# Reshaping a nanobody interface with a CheW-like domain

The nanobody covered a patch of strands on its target, a CheW-like domain-containing protein from Pseudomonadota, along with the adjoining helix and loop residues. This surface offered hydrophobic side chains, exposed backbone and a few charges.

Target sequence: MGSGKNLREFQMRLSERLRQAASAPPQSAHLGVQVGDRNLLVGLSEVGEIVALPGEITPVPLTHEWFRGLVNLRGSLYGVSDLARFEGRDATSMTKSTRLLAFAPRLGLQAAIVVDRMLGLQNDASLTEMEDEGATSGPAWLGRHWRDAEGRRWTELRLEELAGDERFLAVNR

Starting nanobody (VHH): QLQLVESGGGLVQAGGSMRLSCAASRNIDILLVGWHRQAPGKQRELVAKIDFDITNYADSVKGRFTISRDNTKNTVYLQMNSLKVEDTAVYYCAAFDLATKEDYWGQGTQVTVSS

Computed backbone of the complex, before any changes:
Amino acid sequence: MGSGKNLREFQMRLSERLRQAASAPPQSAHLGVQVGDRNLLVGLSEVGEIVALPGEITPVPLTHEWFRGLVNLRGSLYGVSDLARFEGRDATSMTKSTRLLAFAPRLGLQAAIVVDRMLGLQNDASLTEMEDEGATSGPAWLGRHWRDAEGRRWTELRLEELAGDERFLAVNR
Amino acid sequence: QLQLVESGGGLVQAGGSMRLSCAASRNIDILLVGWHRQAPGKQRELVAKIDFDITNYADSVKGRFTISRDNTKNTVYLQMNSLKVEDTAVYYCAAFDLATKEDYWGQGTQVTVSS
């Protein structure tokens, strides 16, 4: 009677709280971004927000060239880094497609990276993991590789790992 | 905290055209926005979405429907051409806010296509 209904509600509430409280795996959705000539996949749970490039980024003296400076995002100060330059590639061009990808607050670092353009949400079911890539020697913040139905190659970008990377954190020269 | 308001629905003859609008209460260029529809007795289905500059359509509407947006008006549009009776449904605007990880839905607008 009432106890059966209450038990179902309790079990549903408990399942929801356990899912929310646990470090559950993120949804299988990824956000596609282009950095230089690469297509990268970022777990949607690692993304805080995407914004158009602001009119100015405040440079900080005595920092590496890949660190573009500071920007105010909705009242919070974020450090902006050029990921392509951080990797030793050419600096990202600033165009109308350029975006700042801010890290989710739960990652514990008020950081954003510059990306050339957004490539939209990517359905994990349409991606085929590439085997034998030998990516075990790469940095921890680059993960698995995939190929989509159109033949494009994708590489996982793990922002939590990047947020803990000593080189990325060491913005002073 | 995001509000979505649909408009533009109504009655239209088969073969006709109609444009739906979804006005957002704040900047939409950083939202993932889509149109869904629910016909009587059926499950809600995605019709079209616009992720930044990337558009996707359900197979049943490809070539007939076009999603677009006007960031200066914080509005997303669904242009529906060559309408069919099976397009009759309540159409919902939905948005996903990357910052809050929350979905937002409008109240829906009825589209009725008569033969």

Numbering runs sequentially along each chain, without an antibody scheme. In the binder's CDR1, I30 rested on target I50, and L32 on target L121. In CDR2, D51 hydrogen-bonded to the backbone of target L121, F52 lay against target I50 and M118, and I54 met target L119. In CDR3, F96 and L98 both leaned on target L44, while K101 hydrogen-bonded to the backbone of target V47.

All structures and outcomes described here were computed, not measured. Each mutant was made from and compared with the template, meaning the best design up to that point.

## CDR2 and the strand from target M118 to L121

Predicted binding after F52Y was weaker. The phenylalanine had sat against target I50 and M118, and with tyrosine the nanobody could not be placed reliably. Tyrosine adds only a hydroxyl, so a reasonable inference is that this nonpolar spot had no room or no partner for it.

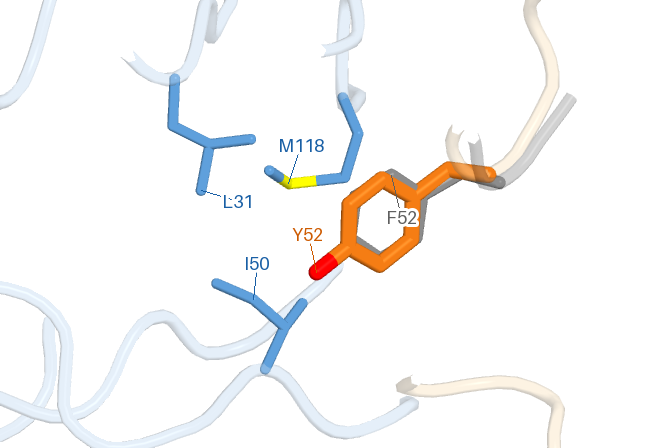
F52Y overlaid on the template's pose near target L31, I50 and M118, with the old side chain in gray, the new one in orange and target residues in blue. These views use one predicted model apiece and draw its polar contacts as dashes; the description keeps to bonds found in a majority of the models.

Against the target, the D51G/F52S mutant was predicted to perform worse than the template. It gave up both the side chain that bonded to the backbone of target L121 and the ring that covered target I50 and M118. No dependable pose emerged, and either loss could have been responsible.

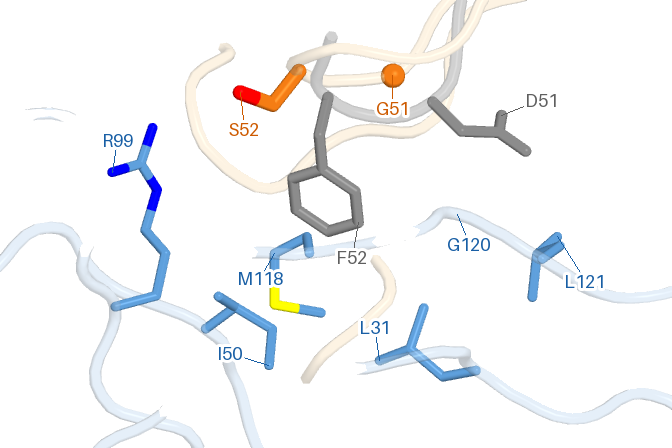
D51G/F52S overlaid on the template's pose, with target I50, M118, G120 and L121.

## CDR1 and its neighbouring loops

When introduced into this binder, I30Y had essentially no effect on predicted binding. Isoleucine had touched target I50, whereas tyrosine lay against target R74 and hydrogen-bonded to it. One contact seems to have been traded for another of similar worth, and the template stayed unchanged.

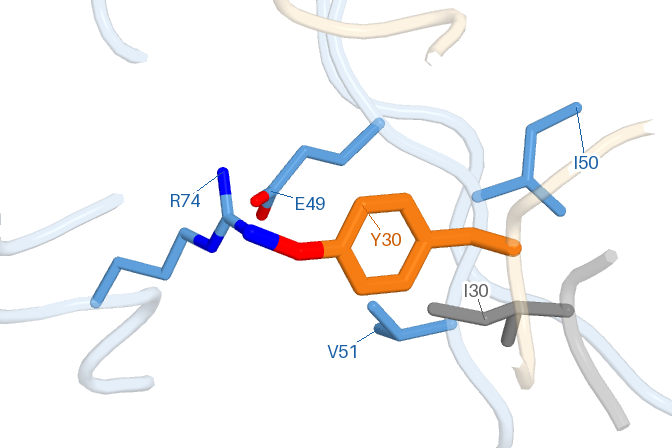
I30Y beside target E49, I50, V51 and R74.

The I30W/A99L mutant was modelled as a far looser binder than the template. Binder I30 had rested on target I50, while A99 had only grazed target G48 and E49. Both side chains grew, so crowding is conceivable, but the complex was too uncertain to show whether either one clashed.

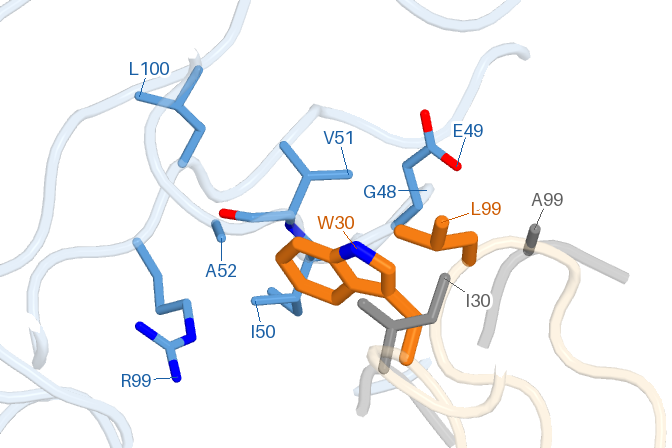
I30W/A99L superimposed on the template's pose near target G48, E49 and I50.

Under I30T/F96S/L98A, the computed affinity moved downward. All three substitutions removed hydrophobic surface, the first from beside target I50 and the other two from beside target L44. The mutant had no well-defined pose, and although lost packing is a plausible cause, the cost could not be divided among the positions.

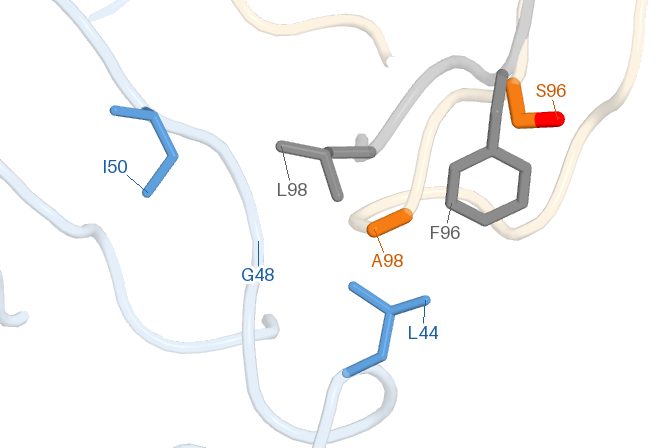
F96S and L98A on the template's pose, with target L44, G48 and I50.

In the L32Q/I54L/K101R mutant, the predicted hold on the target was weaker than in the template. Glutamine put a polar amide where leucine had met target L121, I54L shifted a branch point beside target L119, and arginine replaced the lysine that bonded to the backbone of target V47. Without a trustworthy pose, even the two conservative substitutions could not be assumed harmless.

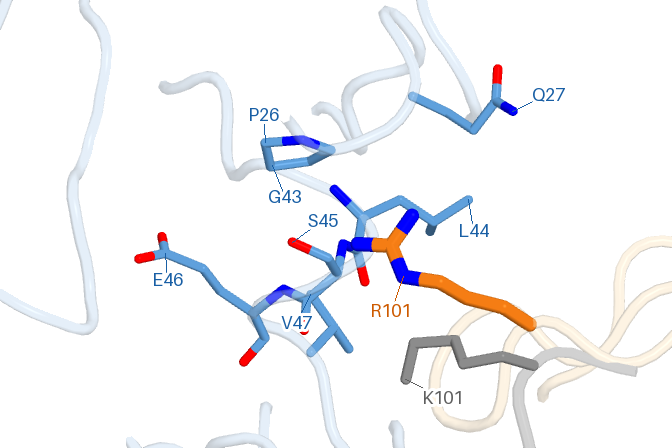
K101R on the template's pose near target L44, S45, E46 and V47.

## CDR3 and the stretch from target L44 to E49

Predicted binding after L98D was far weaker. Leucine had leaned on target L44, and the aspartate mutant found no convincing placement. Burying a carboxylate among nonpolar groups strips away its water without offering anything in return, which probably explains the large penalty.

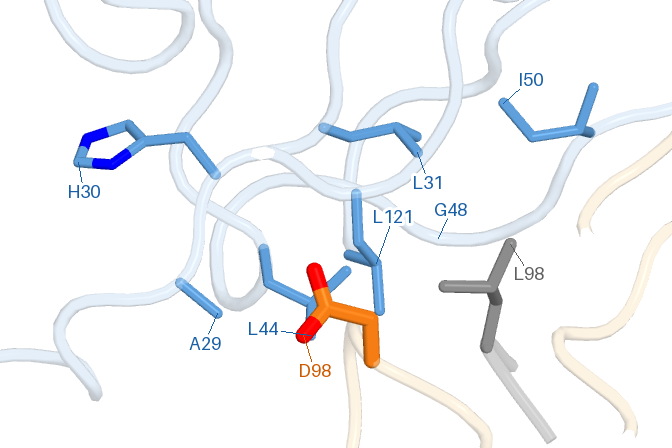
L98D overlaid on the template's pose among target L31, L44, I50 and L121.

The K101W mutant performed far worse than the template in the predictions. Lysine's flexible chain had carried its amine to the backbone of target V47, and a rigid, bulky indole would be unlikely to reproduce that hydrogen bond. The mutant's pose was too doubtful for any new contacts to be interpreted.

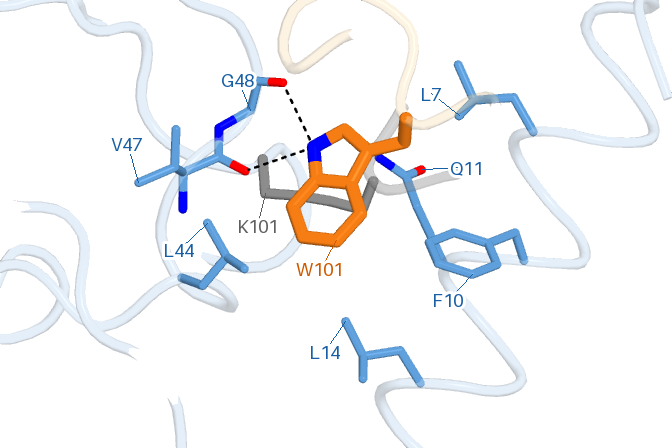
K101W with target L7, F10, Q11, L14, L44 and V47.

Introducing I30M/K101N impaired predicted binding. Methionine kept a hydrophobic group at the position that had met target I50, while asparagine, though able to donate hydrogen bonds, may have been too short to reach target V47. No reliable pose was available to support that reading, and the methionine could also have contributed.

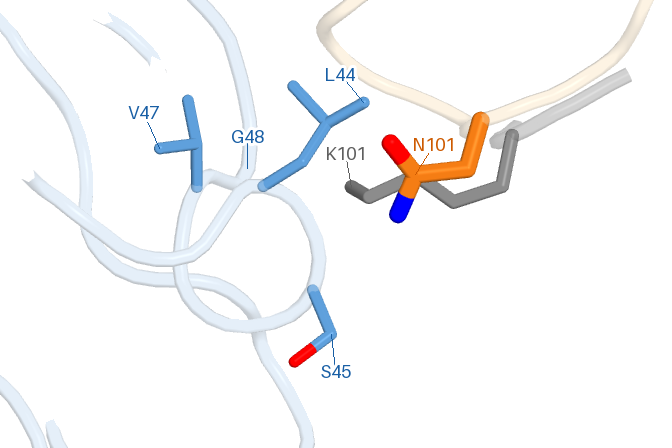
K101N superimposed on the template's pose beside target L44, S45, V47 and G48.

With L98I/A99R, the nanobody was modelled as a far tighter binder than the template. Leucine 98 had pressed on target L44, whereas isoleucine lightly brushed target L31, L44, V47, G48 and I50. Alanine 99 had hardly reached target G48 and E49, but arginine lay along target E49 and R74. Elsewhere, binder D51 gained contact with target G120.

The longer, positive side chain may have suited the acidic E49 well enough to offset the like charge of target R74, although neither substitution was tested alone. Both were carried forward into a new template.

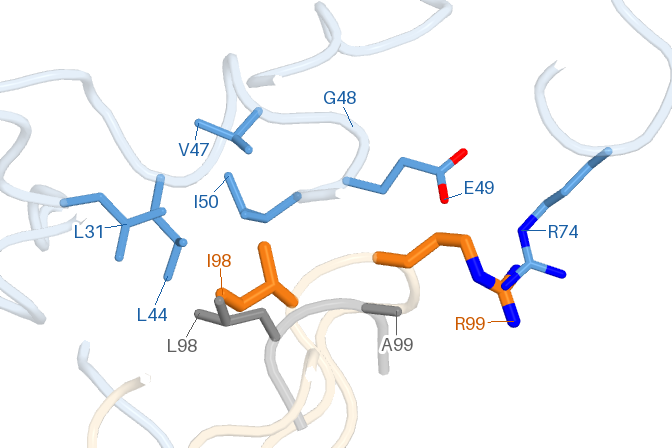
L98I/A99R with target L31, L44, E49, I50 and R74.

## Target I50 and the rim of the site

Under I30N, the predicted affinity moved upward. In the updated template, isoleucine only skimmed target I50. Asparagine settled against target E49 and I50 and hydrogen-bonded to the I50 backbone. A short amide is well suited to pairing with exposed strand backbone, which probably accounts for the gain, and N30 joined the template.

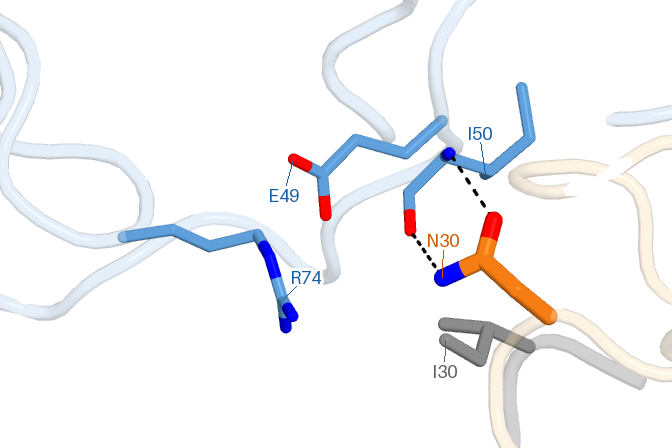
I30N beside target E49, I50 and R74.

In the N30V/D103W mutant, the modelled association with the target was weaker than in the template. Valine lost the backbone bond to target I50 and kept no stable contact. At position 103, aspartate had hydrogen-bonded to target S23 and touched A24, whereas tryptophan rested on target P25. Binder I98 gained contact with target L31, but F96 lost target A24 and P25, and binder W105 lost target S23. The new packing apparently did not repay these losses.

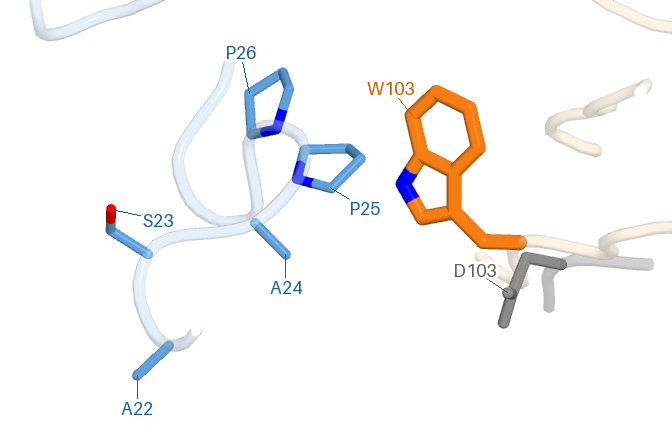
D103W near target A22, S23, A24, P25 and P26.

Predicted binding after N30D/L32F/I54L was far weaker. Aspartate 30 exchanged the backbone bond to target I50 for a salt bridge with target R74, phenylalanine 32 reached target L31 as well as L121, and leucine 54 stayed on target L119. The pose shifted: binder D53 formed a salt bridge with the target's own R99, binder I98 met target L31 and L44, and binder W105 left target S23. The lost backbone bond may have mattered, but with so many apparent gains, the contacts did not explain the size of the drop.

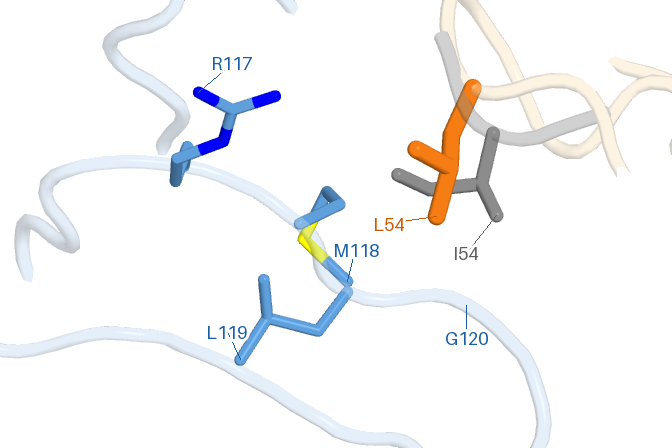
I54L beside target R117, M118, L119 and G120.

Against the target, the L32I/D53E/D103Y mutant was predicted to perform better than the template. Isoleucine 32 preserved the contact with target L121. Aspartate 53 had scarcely touched target R99, whereas glutamate hydrogen-bonded to target S97 and formed a salt bridge with target R117. Tyrosine 103 gave up the bond to target S23 and the contact with A24, and merely grazed S23. As the pose shifted, binder I98 gained target L31, F96 lost target A24, and W105 lost target A22 and S23.

Glutamate's extra reach is an attractive explanation, but no mutant isolated it. All three substitutions entered the template.

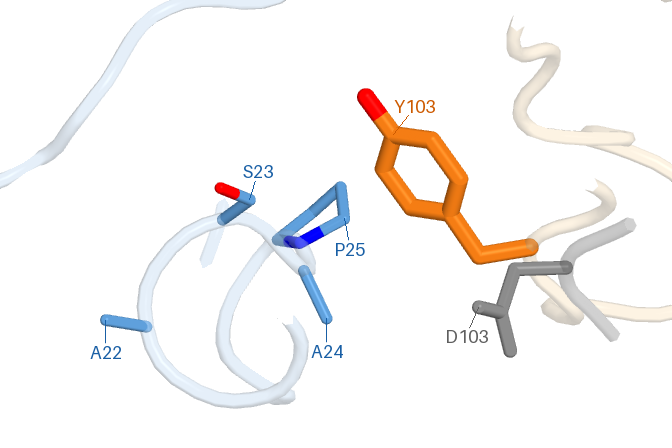
D103Y near target A22, S23, A24 and P25.

## Contacts across the strands

When introduced into this template, N30V/I54Q/K101F severely impaired predicted binding. It removed the side chains that bonded to the backbone at target I50 and V47, including a lysine that also lay against target L44, and it put a polar glutamine where isoleucine had met target L119. No credible pose remained, and any of the three substitutions could have contributed.

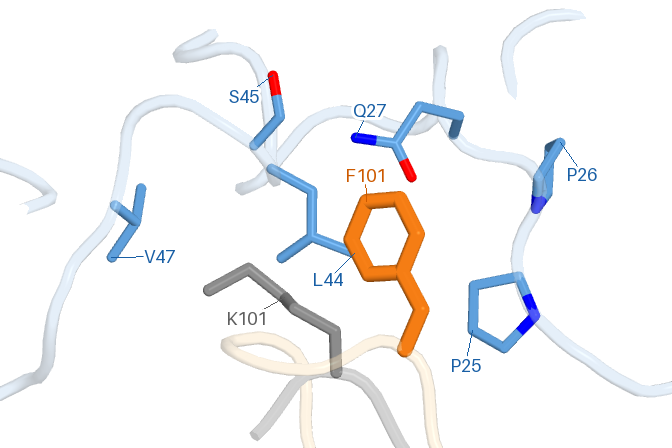
K101F overlaid on the template's pose near target P25, L44, S45 and V47.

The N30F/F52I mutant was computed to be a far looser binder than the template. Phenylalanine 30 had no amide to offer the backbone of target I50, and isoleucine 52 lacked the broad ring that had spanned target I50 and M118. The placement was uncertain, but the result suggests that hydrophobic character alone was not enough at this pair of positions.

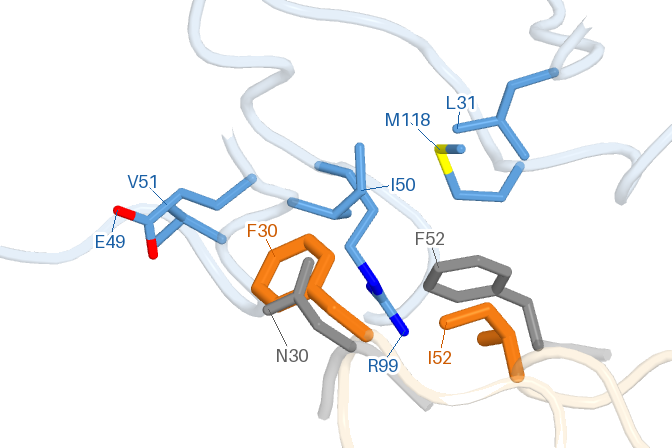
N30F/F52I on the template's pose, with target L31, E49, I50 and M118.

## The interface as a whole

The best design was I30N/L32I/D53E/L98I/A99R/D103Y. Its interface was modelled with confidence, and its predicted binding was far better than that of the starting nanobody.

Final sequence: QLQLVESGGGLVQAGGSMRLSCAASRNIDNLIVGWHRQAPGKQRELVAKIDFEITNYADSVKGRFTISRDNTKNTVYLQMNSLKVEDTAVYYCAAFDIRTKEYYWGQGTQVTVSS

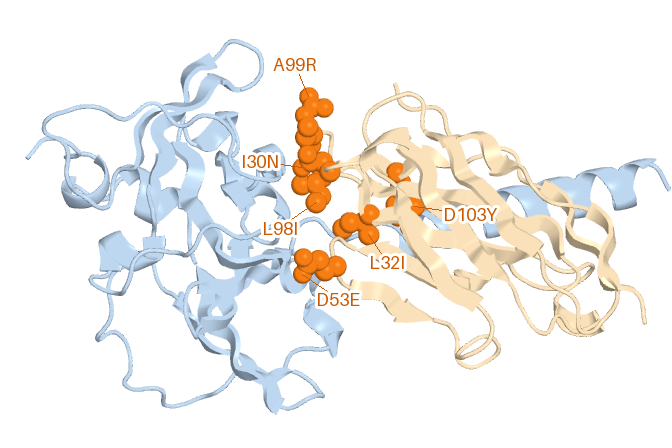
The whole final complex, with the target in pale blue, the binder in pale orange and the side chains that differ from the start as orange spheres.

The predictions favored a binder that covers the target's nonpolar side chains with its own: phenylalanine 52 on target I50 and M118, phenylalanine 96 on target P25 and L44, and aliphatic residues at 32, 54 and 98 on target L121, L119 and L31, respectively. They also favored polar side chains that reach the target's backbone, with N30 bonding to I50, D51 to L121 and K101 to V47. Long charged residues appeared to suit two further positions, arginine 99 beside target E49 and glutamate 53 beside target S97 and R117, although each arrived with other substitutions. The hydrogen bond from position 103 to target S23 could be given up.

The clearest things to avoid, each predicted to weaken binding by itself, were an added ring hydroxyl at 52, an acidic residue at 98 and a bulky aromatic in place of lysine 101. More tentatively, the predictions favored keeping asparagine at 30, since every combination that replaced it fared worse.